# Reading the interface between a minibinder and protein yciN

The target, protein yciN: MQTETLPIKRKQLLEKANKIIRKHDDFIQGMYADDVEQKGEVLVFKGEYFLDSYNLPTTKSTDVFNMFKHLAHILSKKYHLAD

The starting minibinder: MEWITFTDDKGKTFRVKADYDPDKIKDDEPVDIEAEIENENGNRVKVPGDIFSSKGKIYLWDPLGLIKIN

In silico complex, binder last:
């Protein structure tokens, strides 16, 4: 039986995501999610990645990506975006 | 996989390549992979990424964004 996810508005989802980020042991100052995109059942978070001036990832970018992956893992099981 | 050209929201062009096992791609379930990104100047960096399929399309997710690769 497929587990049903709950509809959620983008702003509410981002508020939940940012609460998780701020409480997490891996939080870095300035780390936050400012947008989210749904691809199928996967919630893909976007935010400050601390890219360099050529838009190339830095070591902080990896920390952010790992956090957004964590968010996707937990939140995609509970919610889907509803416009 | 071969290098894929990607243009970001600012119009900057990159090449992206990921080494992944097609047999491990899961529908709507991202799987960890390593991607390599090349900027316009030929500078390269290896980054973490995720790959997954959804509705018959394969997506690569990395810090530059989400890219459809098939």
């Amino acid at each position: 039986m497929q587990t049903e996810t709950l509809p959620i508005k983008r702003k509410q989802l981002l508020e939940k995501a940012n609460k998780i980020i701020r409480k997490h042991d891996d939080f870095i100052q300035g780390m936050y999610a400012d947008d989210v995109e749904q691809k199928g059942e996967v919630l893909v978070f976007k935010g400050e990645y601390f890219l360099d001036s050529y838009n190339l990832p830095t070591t902080k970018s990896t920390d952010v990506f790992n956090m957004f992956k964590h968010l996707a893992h937990i939140l995609s099981k509970k919610y889907h975006l509803a416009d | 996989m071969e290098w894929i050209t990607f243009t970001d929201d600012k119009g900057k062009t990159f090449r992206v390549k990921a080494d992944y096992d097609p047999d491990k791609i899961k529908d709507d379930e991202p799987v960890d992979i390593e991607a390599e990104i090349e900027n316009e100047n030929g500078n390269r960096v290896k980054v973490p990424g995720d790959i997954f399929s959804s509705k018959g399309k394969i997506y690569l997710w990395d810090p530059l964004g989400l890219i459809k690769i098939n």

All structures and binding effects described here are computed predictions, and none has been measured.

## The surface around target P57 and F65

In the starting binder, S54 grazes target K39 and G40, D62 grazes target F65, and loop residue L64 just reaches target L51 and N55. What does S54Q/D62T/L64T do to complex formation?

Complex formation is predicted to be favoured, and this candidate becomes the template for further substitutions. Q54 rests against target G40, T62 brushes target Y49 and F65, and T64 settles on target P57. Binder W61 gains a hydrogen bond to target Y49, while binder F14 and N43 pick up target L51 and L56, respectively. The threonines may seat this region better, though no substitution can be credited alone.

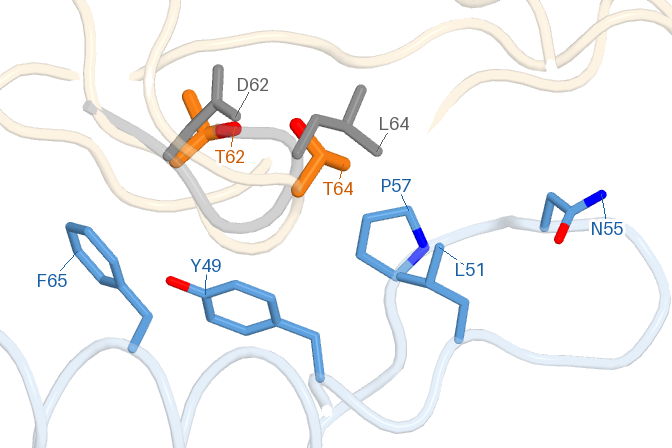
L64T and D62T, with old side chains in gray, new ones in orange, and target Y49, L51, N55, P57 and F65 in blue. Only one of the repeated predictions is pictured each time, with dashes for its possible hydrogen bonds; the description keeps to bonds found in a majority of the models.

Binder I37 lies against target P57, and D50 lies against target F65 while forming a salt bridge with target K69. Will the target be bound less tightly after I37W/D50I?

Yes, the prediction is for looser binding. Both new side chains keep the old neighbours, but I50 cannot pair with the lysine's charge, and binder T64 shifts from target P57 to L51. The lost salt bridge is a plausible cost, as is the tryptophan's bulk.

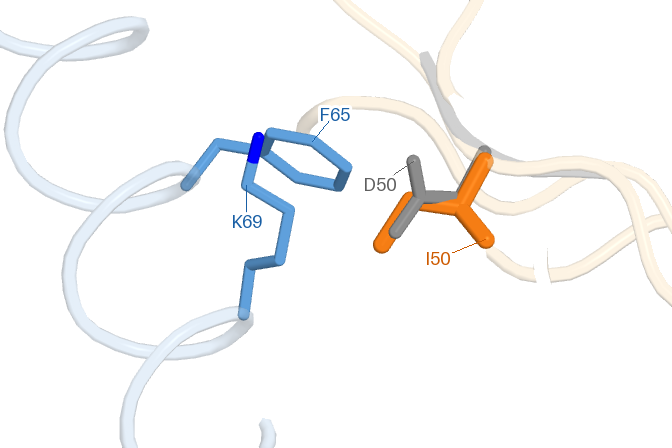
D50I beside target F65 and K69.

Binder F52 covers target K39 and V42. Binder W61 nestles among target V44, F65, F68 and A72 and hydrogen bonds to target Y49. Does F52Q/W61V sacrifice binding strength?

Yes, predicted strength is sacrificed. Q52 only skims target K39, V42 and V44, and V61 retains just target F65. The aromatic rings probably bury a nonpolar surface that a polar glutamine and a short valine leave exposed.

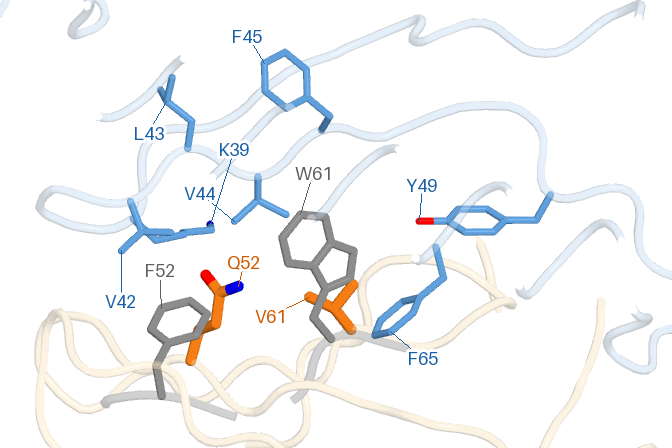
W61V and F52Q among target K39, V42, V44, Y49 and F65.

Binder F14 sits against target L51 and N55, across the interface from binder F52 on target K39 and V42. True or false: the F14Y/F52A candidate binds less tightly than the template does.

True, it is predicted to bind far less tightly. The candidate cannot be placed reliably on the target, so its contacts are unknown. Removing the ring at position 52 may leave a gap, and the hydroxyl added at position 14 may be hard to accommodate.

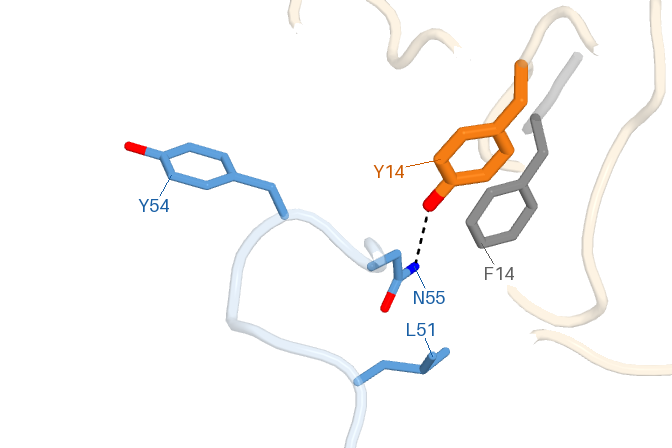
F14Y near target L51, Y54 and N55.

Binder V47 and T64 both lean on target P57, while F14 meets target L51 and N55. How does F14Y/V47P/T64G change affinity for the target?

It lowers predicted affinity sharply, again with no dependable arrangement of the complex. Proline may disturb the binder's fourth strand by removing a backbone hydrogen bond donor, and glycine offers target P57 no side chain. F14Y is shared with the previous candidate, which makes it suspect without isolating its effect.

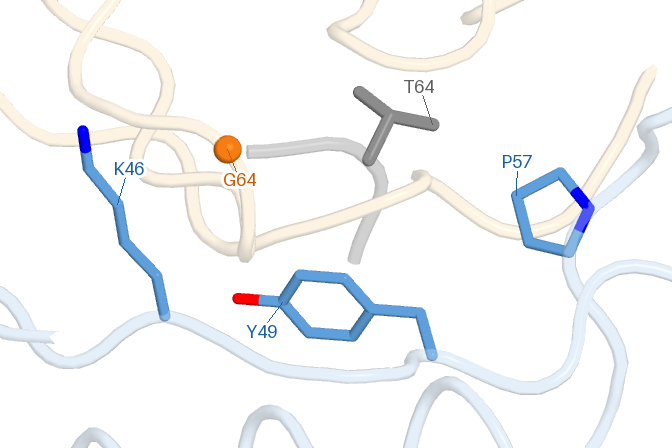
T64G, laid onto the template's pose, with target K46, Y49 and P57.

## The binder's fourth strand and nearby loops

On the binder's fourth strand, P48 fits against target T62 and F65, and F52 against target K39 and V42. Binder K10, in a loop, just reaches target E48. What outcome would you predict for complex formation after K10N/P48V/F52Y?

Complex formation is predicted to be strongly disfavoured. N10 has no lasting partner, V48 only grazes target F65, and Y52 only grazes target K39. Binder D28 also loses its hydrogen bond to the backbone of target E41. Looser packing along the strand is the likely problem, even though tyrosine preserves an aromatic ring.

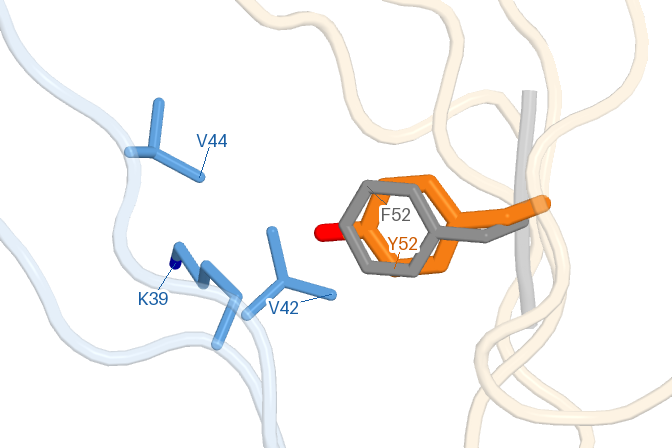
F52Y beside target K39, V42 and V44.

In the template, F14 contacts target L51 and N55, P48 contacts target T62 and F65, and T64 contacts target P57. Will the target be held less tightly after F14Q/P48Y/T64I?

Yes, modelled binding is much weaker. I64 reaches both target L51 and P57, but Q14 merely brushes target N55 and L56, and Y48 hardly meets target F65. The hydrogen bond between binder W61 and target Y49 disappears. The larger side chain at position 48 makes less contact, suggesting that proline's compact shape suits this target helix.

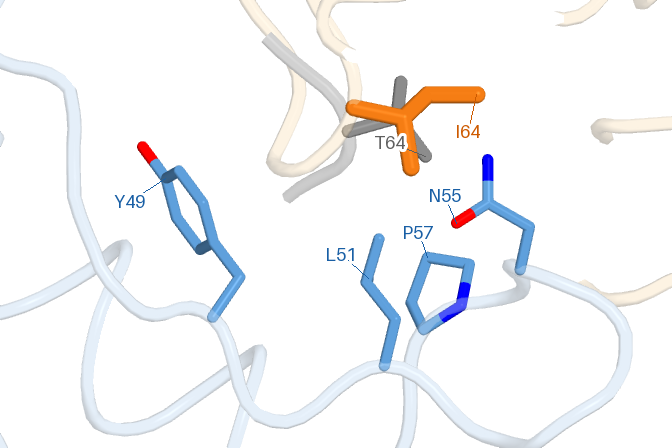
T64I among target Y49, L51, N55 and P57.

Binder loop residue D28 touches target G40 and E41, hydrogen bonding to the glutamate's backbone despite their like charges. Binder L66 lies on target K39 and V44. Does D28L/L66M give up binding strength?

Yes, computed strength falls. L28 still touches target E41 but makes no hydrogen bond, and M66 keeps only target V44. Binder P30 and F52 also lose target V42 and K39, respectively. Any relief of charge repulsion seems too small to repay these losses.

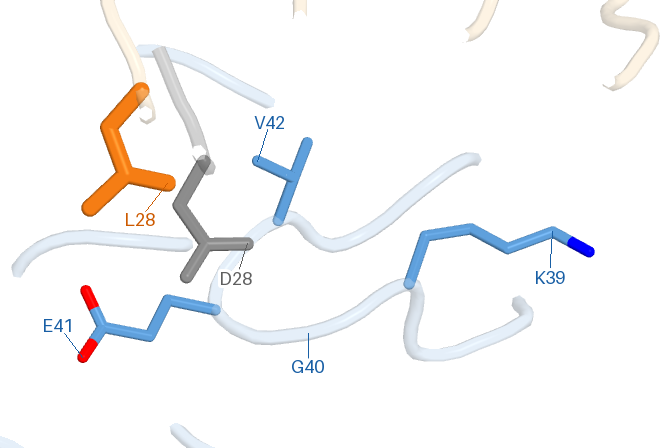
D28L beside target K39, G40, E41 and V42.

Binder D32 forms a salt bridge with target K69, V45 rests on target L56 and P57, and loop residue P63 fits against target Y49, S61 and F65. True or false: D32P/V45L/P63N weakens binding relative to the template.

True, weaker binding is expected. P32 has no stable target contact, and L45 keeps only target P57. N63 trades target Y49 for P57 and adds a hydrogen bond to target T62. That bond apparently cannot offset the missing salt bridge, the rearranged packing or the possible strain of proline in a strand.

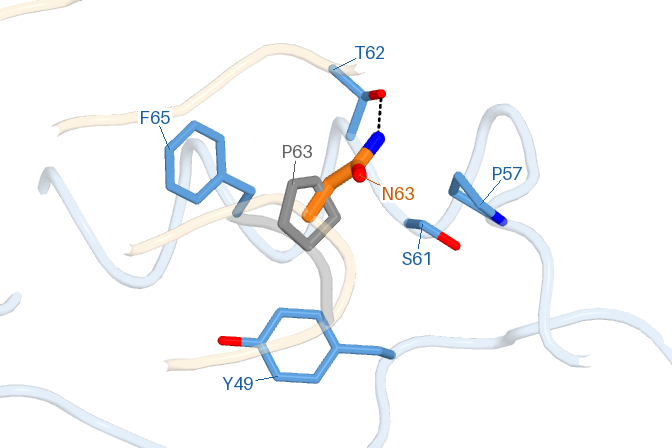
P63N among target Y49, P57, S61, T62 and F65.

Binder K12 lies along target N55, and P48 sits on target T62 and F65. How does K12Y/P48I change affinity?

It is predicted to lower it. Y12 maintains the contact with target N55, whereas I48 only skims target F65 and K69, and binder W61 loses its hydrogen bond to target Y49. Position 48 is the likelier cause, since isoleucine, like valine and tyrosine, fails to reproduce proline's fit.

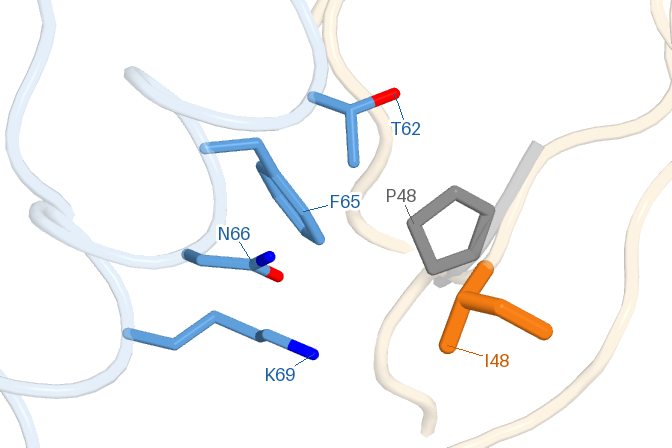
P48I facing target T62, F65, N66 and K69.

## The target segment from K39 to V42

Binder D28 touches target G40 and bonds to the backbone of target E41. Binder P48 meets target T62 and F65, and its neighbour G49 grazes that same phenylalanine. How does complex formation fare with D28Y/P48L/G49V?

It is predicted to be heavily disfavoured. No trustworthy bound structure emerges, so contacts cannot explain the result. Enlarging adjacent residues may crowd the target helix, and tyrosine may be unable to reproduce the aspartate's hydrogen bond.

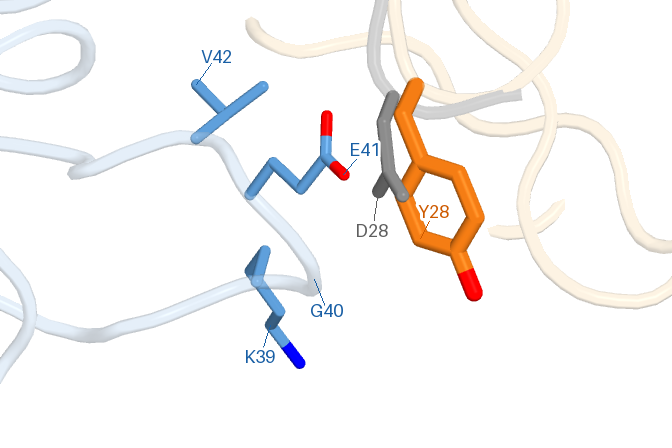
D28Y near target K39, G40, E41 and V42.

Binder G49 makes only glancing contact with target F65, and Q54, farther along the same strand, rests on target G40. Will the target be bound less tightly after G49A/Q54A?

No, it is predicted to be bound more tightly, and this candidate becomes the template. A49 still only grazes target F65, while A54 now lies against target K39. Binder D28 and N43 give up their packing against target G40 and L56, respectively. These contacts do not clearly explain the gain. Alanine may steady the strand at position 49 or permit a closer approach at position 54.

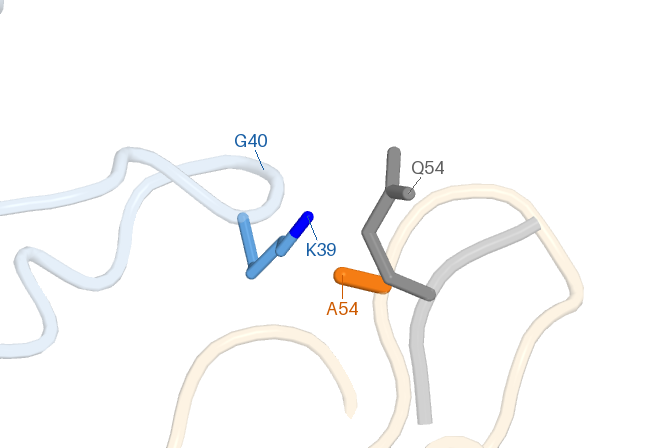
Q54A beside target K39 and G40.

In the new template, D28 still bonds to the backbone of target E41 close to its negative charge, and L66 covers target K39 and V44. Does D28K/L66P sacrifice binding strength?

Yes, a great deal of predicted strength is lost. K28 replaces the backbone bond with a salt bridge to target E41, and P66 touches target V44 and K46. Binder I37, P48 and P63 lose target P57, T62 and Y49, respectively. Such scattered losses suggest that proline distorts the binder's sixth strand and shifts the sheet, although the lysine may contribute.

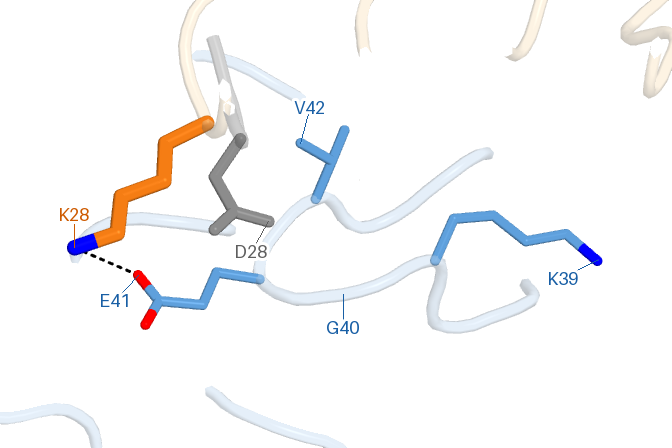
D28K with target K39, G40, E41 and V42.

Binder D8 has no persistent target partner, D28 bonds to the backbone of target E41, and V45 touches target P57. True or false: the D8N/D28N/V45A candidate binds less tightly than the template does.

False; predicted binding is roughly equal, and the template is kept. N8 remains unengaged, N28 preserves the backbone bond, and A45 still reaches target P57. Elsewhere, some contacts form and others lapse. Asparagine seems able to stand in for aspartate at position 28, with no evident net reward for removing the charge.

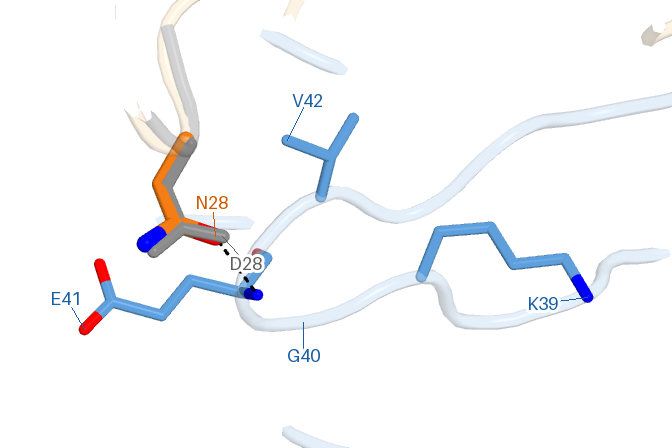
D28N beside target K39, G40, E41 and V42.

## The target loop around N55 and the adjoining helix

Binder V45 and T64 both press on target P57. How does V45A/T64S change affinity for the target?

Computed affinity goes down. A45 now only brushes target L56, S64 makes no steady contact, and binder W61 loses its bond to target Y49. Because V45A is tolerated in the previous candidate, the loss of threonine's methyl group may be what matters, either alone or together with the shortened valine.

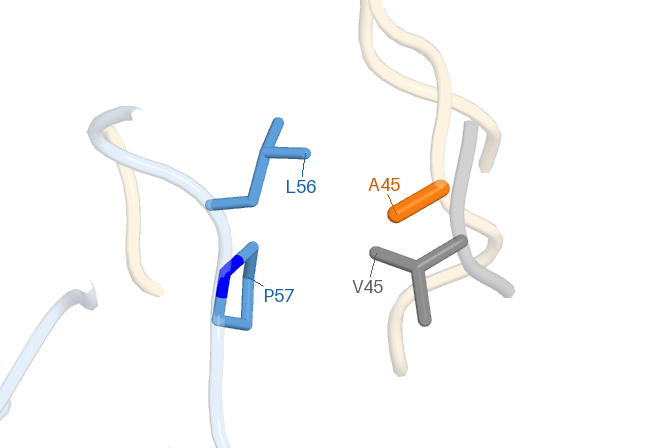
V45A next to target L56 and P57.

Binder F14 lies on target L51 and N55, D28 bonds to the backbone of target E41, and N43 just reaches target L56. What effect should F14Q/D28N/N43F have on complex formation?

Complex formation is predicted to be disfavoured. Q14 hydrogen bonds to the backbone of target N55, N28 keeps its bond, and F43 finds target Y54. However, position 14 no longer covers target L51, and binder W61 loses its bond to target Y49. Since D28N appears tolerable in another combination, suspicion falls on F14Q or N43F.

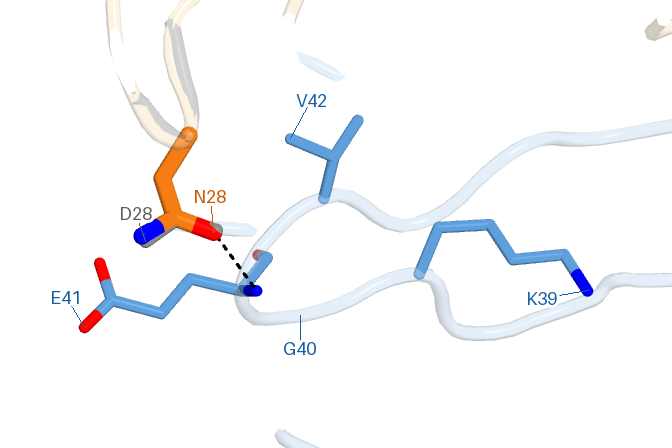
D28N with target K39, G40, E41 and V42.

Binder D32 pairs with the charge of target K69, and A49 lightly touches target F65. Will the target be bound less tightly after D32E/A49V?

Yes, a looser hold is predicted. E32 retains the salt bridge and V49 still grazes target F65, so the local contacts explain little. Farther away, binder D9 and K10 lose their salt bridges to target K46 and E48, and binder K12 leaves target N55. The larger side chains may tilt the binder enough to loosen that edge.

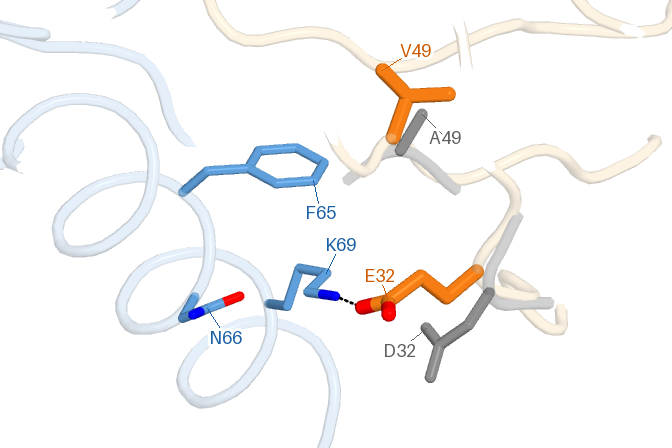
D32E and A49V facing target F65, N66 and K69.

## The interface as a whole

The best design carries G49A/S54A/D62T/L64T relative to the starting binder and is predicted to bind far more tightly.

Its sequence: MEWITFTDDKGKTFRVKADYDPDKIKDDEPVDIEAEIENENGNRVKVPADIFSAKGKIYLWTPTGLIKIN

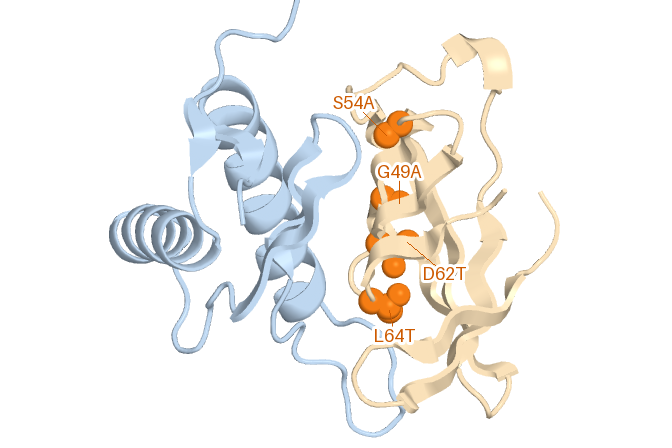
The whole final complex, with the target in pale blue, the binder in pale orange and side chains that differ from the start as orange spheres.

Against yciN, the predictions favour a closely fitted, largely nonpolar centre, although each position's role is inferred from combined substitutions. Binder W61 supplies a large ring for target V44, F65, F68 and A72, plus a hydrogen bond to target Y49. Compact prolines at binder positions 48 and 63 fit the helix around target T62 and F65. On one flank, binder F52 and L66 cover target K39, V42 and V44. On the other, binder F14 covers target L51 and N55, while the branched side chains of binder I37, V45, V47 and T64 surround target P57. Alanines are favoured at binder positions 49 and 54, and threonines at 62 and 64.

Around this centre, the predictions favour aspartates at binder positions 32 and 50 for target K69, binder D9 and K10 opposite target K46 and E48, and aspartate or asparagine at binder position 28 for the backbone of target E41. They weigh against replacing P48, exchanging the binder's interface aromatics (even phenylalanine for tyrosine), introducing new prolines into strands, enlarging position 49 to valine, and trimming T64 to serine or glycine.